Q: How does a binder grip a largely helical surface where small greasy patches lie among charged and polar side chains? The target is a ComN-like post-transcriptional regulator from Erysipelotrichaceae, and the binder is a nanobody.

Target: MESLDLKNKQIQLTLMLKLQQLQREQLPGLNYKNLEDVMQKLVWKRNQPKTLHEAVNDILSLSADQIVRFLSKQAIIEGYHQELSEFSDLIGGRNV

Starting nanobody: QVQLQESGGGLEQAGDSLRLSCAASGLTVRNNNMGWFRQAPGKEREFVAYIIPGNGLPYYTNSVKGRFTISRDNAKNTVYLQMNSLKPEDTAVYYCARQNPDYSPRDPNKVEYWGQGTQVTVSS

Predicted structure:
């Protein structure tokens, strides 16, 4: 149990508890994968926790606003990439 | 040009249900940050609900959670607010909004486009 990442059992438990709280309060449609993405790609992207205490605090401090803003921007980016790929197929013309 | 047009407001009794609609033009509701705010007389506009672009994850203010449901119909380019178990405290003008994803969805000062509003009145 040396790593402080999404495979850590204590972190997984904390995420499950946080998820239940968020679902009850403001984000009834939120799933565990959404929360993992926020932690991995936003919160811990440049700020890896050094202790379990720090990791737990990071999870518990996460707000519904942060989650919604991140997921909104992720969805916009995914939509843009899909459209660009379809555009490239249309304009490029070569066997795709 | 973006236009948001609310409809469906009216006079209801406490405990009743009402569905608001917001028809959009000049933008695609699937690809935009859409939500509802409300303003009671003498109060500031307050956040009610928000729907994430793409997958449609809803986000609610605590006072309406479990009673209100935001949804959308991408084919009709329309956002809905289903309001169940209405209370007198829900009495307000309800506004459809397109929000800026760079800011809190709760901040009315960062809304980019507003609808005209539709009155909802709930009597005891």
């Amino acid at each position: 149990m040396e790593s402080l990442d999404l495979k850590n059992k204590q972190i997984q438990l904390t995420l499950m508890l946080k998820l239940q709280q968020l679902q009850r309060e403001q984000l009834p449609g939120l799933n565990y994968k959404n929360l993992e993405d926020v932690m991995q790609k936003l919160v811990w992207k440049r700020n890896q926790p050094k202790t379990l205490h720090e990791a737990v605090n990071d999870i518990l401090s996460l707000s519904a606003d942060q989650i919604v803003r991140f997921l909104s921007k992720q969805a916009i980016i995914e939509g843009y990439h899909q459209e660009l790929s379809e555009f490239s197929d249309l304009i490029g013309g070569r066997n795709v | 040009q973006v236009q948001l047009q609310e409809s469906g407001g009216g006079l209801e009794q406490a405990g009743d249900s009402l569905r608001l609609s917001c028809a959009a033009s000049g933008l695609t509701v699937r690809n935009n940050n859409m939500g509802w705010f409300r303003q009671a007389p003498g109060k500031e506009r307050e956040f009610v609900a928000y729907i994430i672009p793409g997958n449609g994850l809803p986000y609610y203010t605590n006072s309406v959670k479990g009673r209100f449901t935001i949804s959308r119909d991408n084919a009709k380019n329309t956002v809905y607010l289903q309001m169940n178990s209405l209370k007198p405290e829900d009495t307000a003008v309800y506004y459809c909004a397109r929000q800026n994803p760079d800011y809190s969805p709760r901040d009315p000062n960062k809304v980019e486009y507003w609808g005209q509003g539709t009155q909802v009145t709930v009597s005891s």

A: It has to cover the nonpolar patches while giving any buried polar group a partner. All structures and binding outcomes here are computed predictions, with nothing measured. Numbering runs sequentially along each chain, following no antibody scheme.

Q: Each change is made to the nanobody and compared with the best so far, the working design. What does Y50K do?

A: It is predicted to bind far worse. Y50 in CDR2 rests on target V68 and hydrogen-bonds to S72, whereas the lysine design has no reliable placement. A charge beside that valine is probably costly.

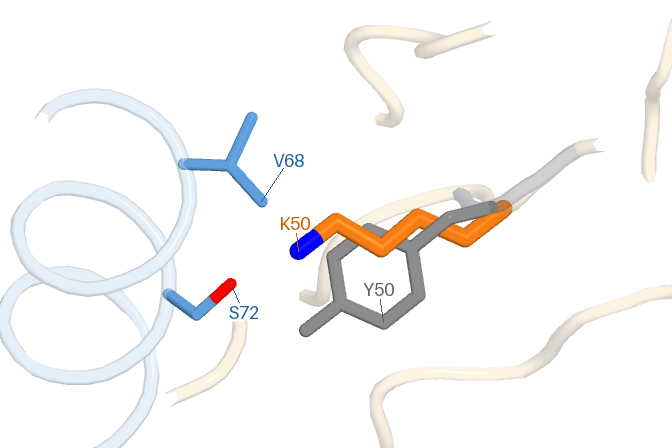
Y50K overlaid on the earlier pose near V68 and S72, with the old side chain gray, the new one orange and target residues blue. Dashes in these pictures mark polar contacts in a single prediction; the text counts only contacts that most of the models share.

Q: What about P58K+Y59K?

A: The pair is predicted to be very damaging, leaving no dependable pose. In CDR2, P58 only grazes the target, but Y59 lies against target Q26, L27, A64 and V68. Losing that ring is the likelier cause, though the changes are not separated.

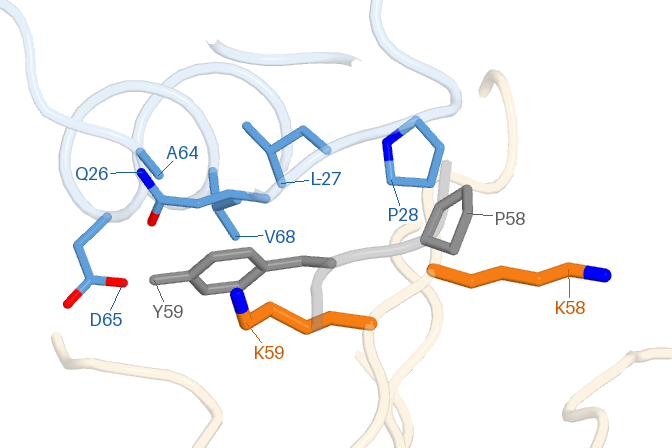
P58K+Y59K beside target Q26, L27, P28, A64 and V68.

Q: And I52N+P105H?

A: This design badly underperforms in silico and cannot be placed with confidence. I52 in CDR2 covers target V68 and L71, a poor setting for a polar amide. Histidine also adds bulk where CDR3's P105 skims target D65, V68 and R69, so either change could be responsible.

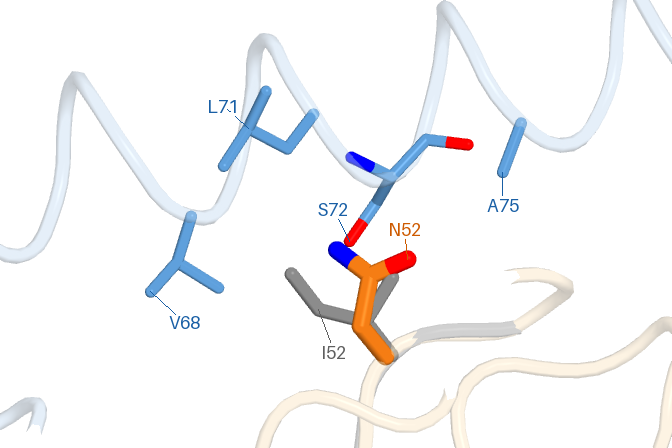
I52N overlaid on the earlier pose near target V68 and L71.

Q: How does P105S fare?

A: It is predicted to be tolerated, with no real gain. Serine replaces proline's light touch with hydrogen bonds to target D65, and binder N33 bonds to target S72. However, binder Y50 loses its contacts and I52 leaves target V68, so the effects may cancel. The proline stays.

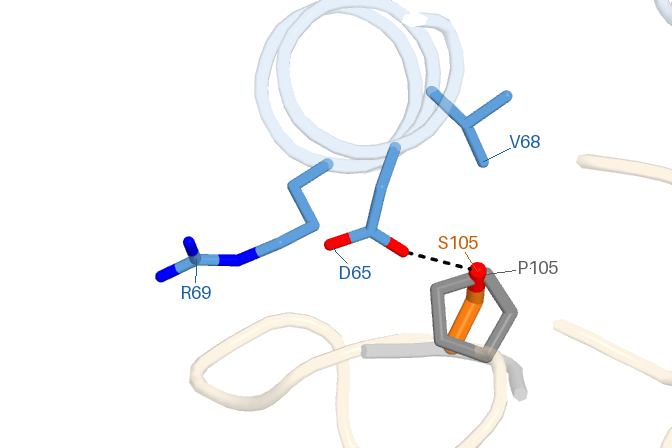
P105S beside target D65, V68 and R69.

Q: What happens with I52E?

A: Binding is predicted to be far worse, with no credible pose. Isoleucine's hydrocarbon contact with target V68 and L71 gives way to a carboxylate, which would shed water for little return. This single change suggests that the patch needs nonpolar cover.

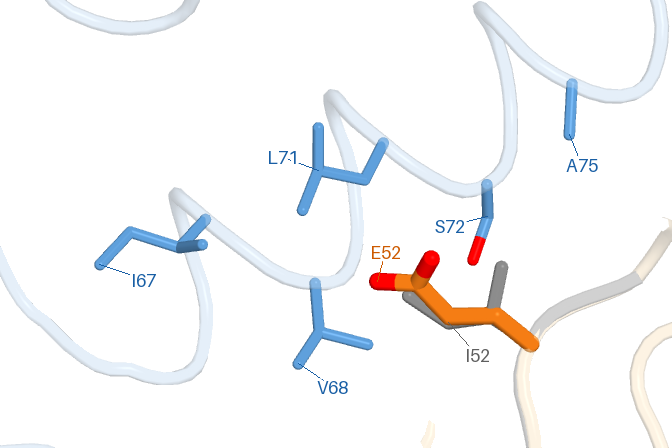
I52E overlaid on the earlier pose near target V68 and L71.

Q: What comes of L57Y+Y59R?

A: Together they are predicted to be very harmful, and the docking becomes uncertain. L57 in CDR2 sits against target loop residues G29 and L30, where tyrosine may be too large. Arginine meanwhile brings charge to Y59's partly greasy site. Their shares of the damage are unknown.

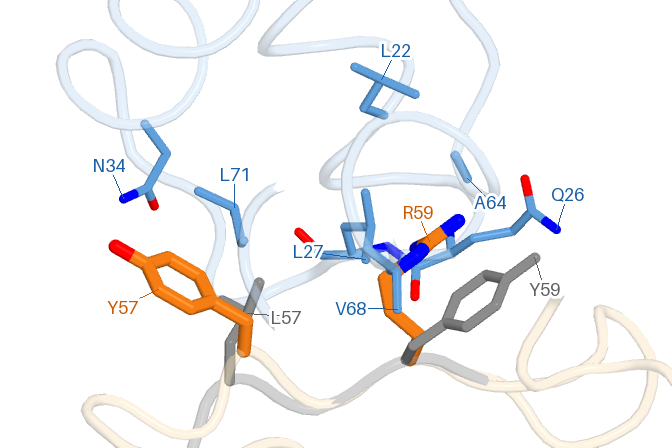
L57Y+Y59R overlaid on the earlier pose near target Q26, L27, A64 and V68.

Q: How about G54R?

A: It outperforms the start in silico and becomes the working design. The CDR2 glycine makes no lasting contact, while arginine lies over target G79 and hydrogen-bonds to Q82. Binder P105 also settles onto target V68. The long side chain seems to extend the interface along the helix, where G79 leaves room.

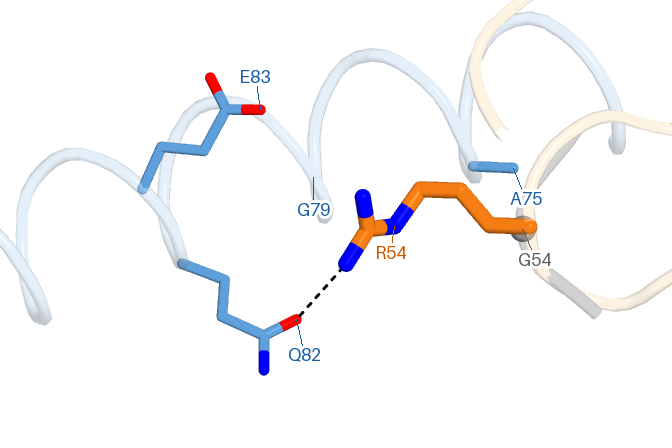
G54R beside target A75, G79, Q82 and E83.

Q: What does N33L+I52Y+Y103D give?

A: A design predicted to bind far worse, with no trustworthy pose. N33 in CDR1 only brushes target S72 and I76, as Y103 in CDR3 does target R69. I52 is the firm contact, so tyrosine may be crowding target V68 and L71, but no change is isolated.

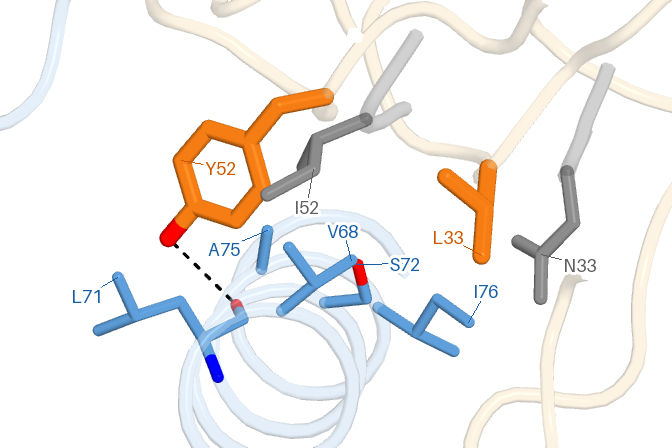
I52Y and N33L beside target V68, L71, S72 and I76.

Q: And R54F+Y59R+P101D?

A: The combination is predicted to be severely damaging, and no convincing complex forms. Phenylalanine cannot keep R54's bond to target Q82, the Y59 ring is gone, and aspartate replaces a CDR3 proline resting on target I76. Any of these could matter.

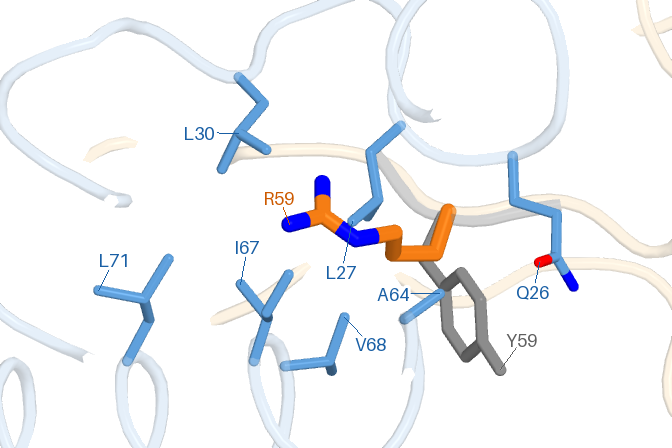
Y59R overlaid on the earlier pose near target Q26, L27, A64 and V68.

Q: What is the result of N32S+R106A?

A: The pair is predicted to be helpful and is carried forward. Position 32 in CDR1 has no steady target contact before or after, and alanine gives up the slight touch of CDR3's R106 on target Q26 and D65. The contacts do not explain the gain.

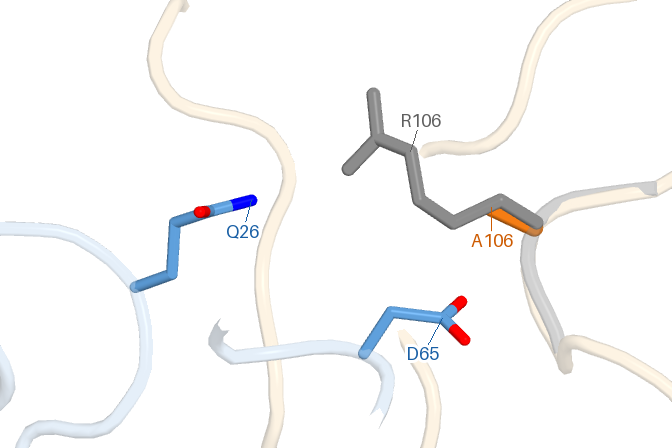
R106A beside target Q26 and D65.

Q: What about N33L by itself?

A: It underperforms in silico and is dropped. Leucine presses on target V68 and S72, where asparagine only skimmed the helix, and binder R54, P101 and P105 gain contacts. But binder Y50 loses target V68 and S72, and N62 loses target Q26. In these surroundings, leucine may displace as much as it adds.

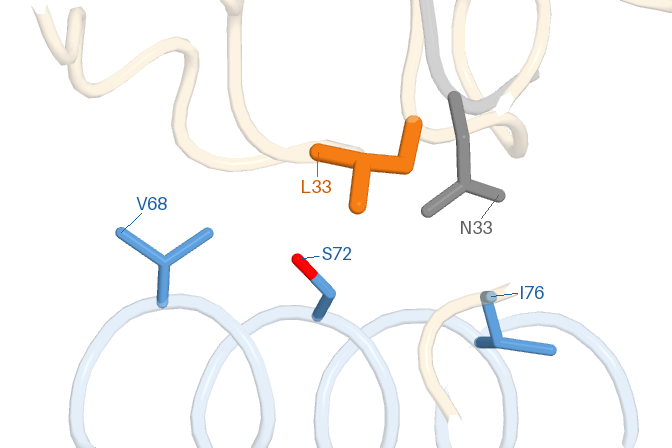
N33L beside target V68, S72 and I76.

Q: And N33L+I52L+Q99G?

A: This set is predicted to bind better and becomes the working design. L52 keeps isoleucine's hold on target V68 and L71, L33 touches only lightly, and position 99 in CDR3 still makes no steady contact. Binder R54 gains target A75 and P101 gains target S72 and K73, although Y50's contacts go. Since N33L alone is unfavorable, I52L, Q99G or both presumably let the loops settle differently.

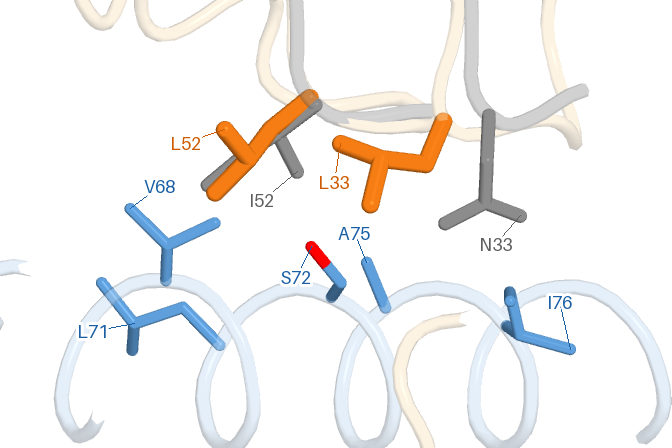
I52L and N33L beside target V68, L71, S72 and I76.

Q: How does L57M compare?

A: It is predicted to be harmless but no better, so leucine stays. Methionine keeps target G29 and L30 while trading L27 for L71, apparently an even exchange of nonpolar contact.

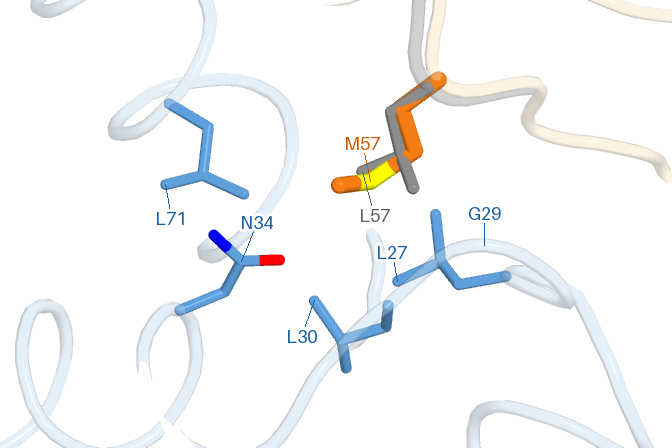
L57M beside target L27, G29, L30 and L71.

Q: What does Y59N+S104L do?

A: The design is predicted to bind much worse and finds no reliable pose. Asparagine is probably too small and polar to replace Y59 across target Q26, L27, A64 and V68. Leucine also lacks the hydroxyl with which CDR3's S104 bonds to target D65. Both losses may contribute.

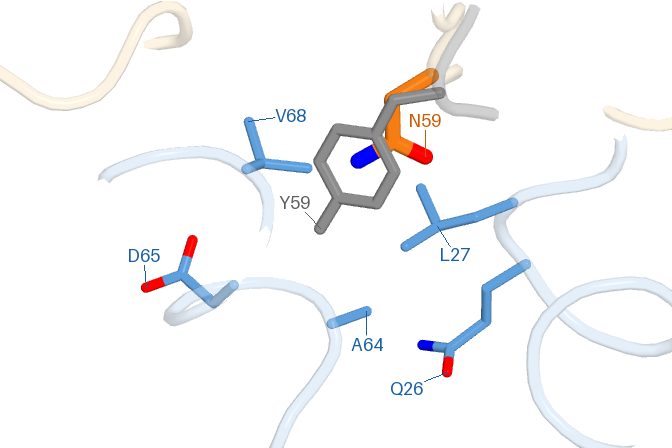
Y59N beside target Q26, L27, A64 and V68.

Q: What about L52T+R54L+Y103E?

A: These changes are predicted to be harmful and are not kept. T52 leaves target L71 and scarcely reaches V68, while L54 keeps target A75 but loses G79 and Q82. Binder N31 loses its bond to target E83, and P101 and P105 shift contacts. E103 gains a backbone hydrogen bond with target R69, which seems too little compensation.

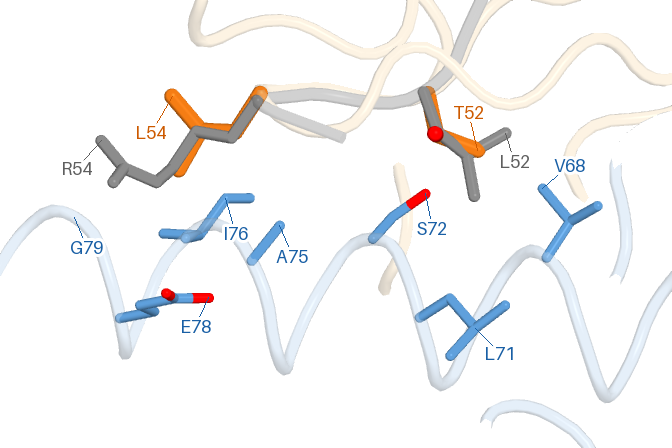
R54L and L52T beside target V68, L71, A75 and G79.

Q: And L33F+L52Y?

A: The pair underperforms heavily in silico, with no confident placement. L33 just reaches target V68 and S72, and L52 already fits against V68 and L71. Two rings probably overfill this space, though either might be enough.

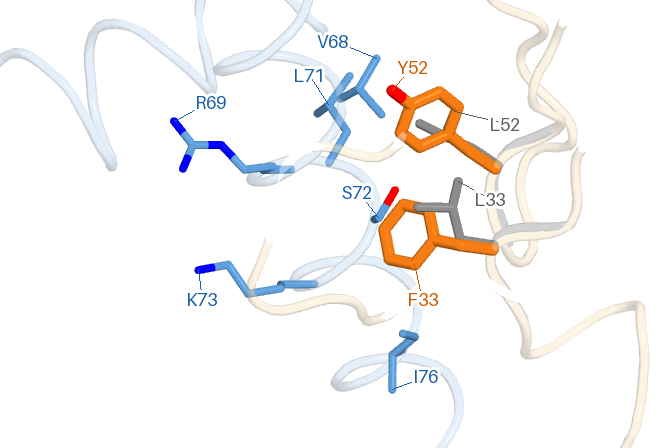
L33F+L52Y overlaid on the earlier pose near target V68, L71 and S72.

Q: How does Y103F fare?

A: It is predicted to be tolerated, without benefit, and tyrosine stays. Either ring only brushes target R69, so the hydroxyl appears to contribute little.

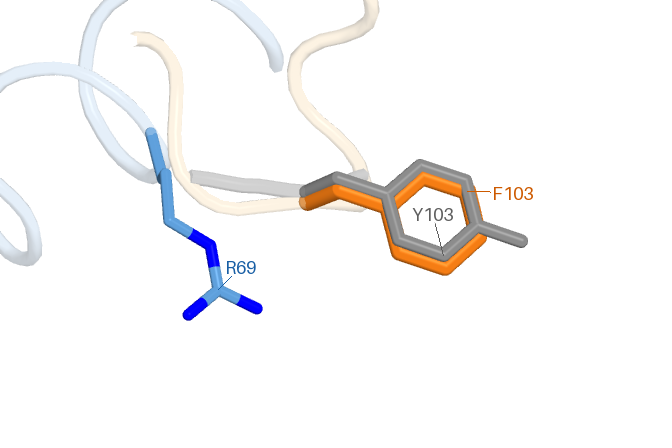
Y103F beside target R69.

Q: Which design is best overall?

A: The one carrying N32S+N33L+I52L+G54R+Q99G+R106A. It is predicted to bind far better than the start, with a confidently modelled interface.

Final nanobody: QVQLQESGGGLEQAGDSLRLSCAASGLTVRNSLMGWFRQAPGKEREFVAYILPRNGLPYYTNSVKGRFTISRDNAKNTVYLQMNSLKPEDTAVYYCARGNPDYSPADPNKVEYWGQGTQVTVSS

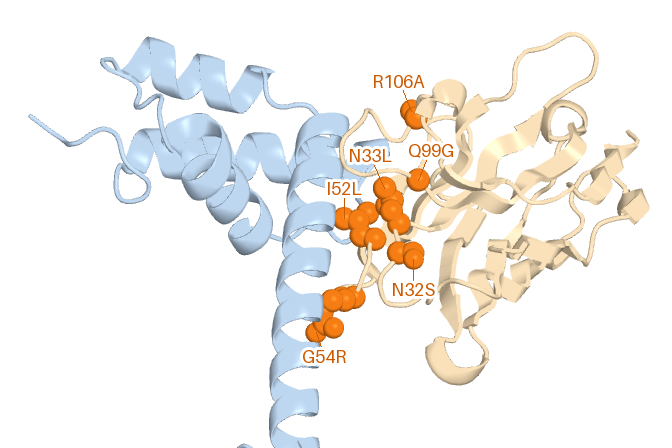
The final complex, with the target pale blue, the binder pale orange and side chains that differ from the start as orange spheres.

Q: What does this target want from a binder?

A: The predictions favor a nonpolar center with polar contacts around it. Target V68 and L71 suit leucine or isoleucine at binder position 52, and the target's G29 and L30 accept leucine or methionine at 57. Binder Y59 spans target Q26, L27, A64 and V68. Every design replacing it fares much worse, though always alongside other changes. Binder prolines 53, 101 and 105 lie along the target helix from V68 to I76.

Around that center, arginine at binder position 54 reaches target G79 and Q82, the clearest gain from a single change. Binder N31 bonds to target E83, D102 forms a salt bridge with target K73, and S104 bonds to target D65. In the framework, Y60 pairs its backbone with target Q26, and K65 bonds to the backbone of target R24.

The predictions argue against lysine at binder position 50 and glutamate at 52. Less directly, they disfavor small polar or aromatic side chains at 52 and the loss of the ring at 59. Leucine at 33 is favored only in company with I52L+Q99G, so an added contact is best judged together with what it displaces.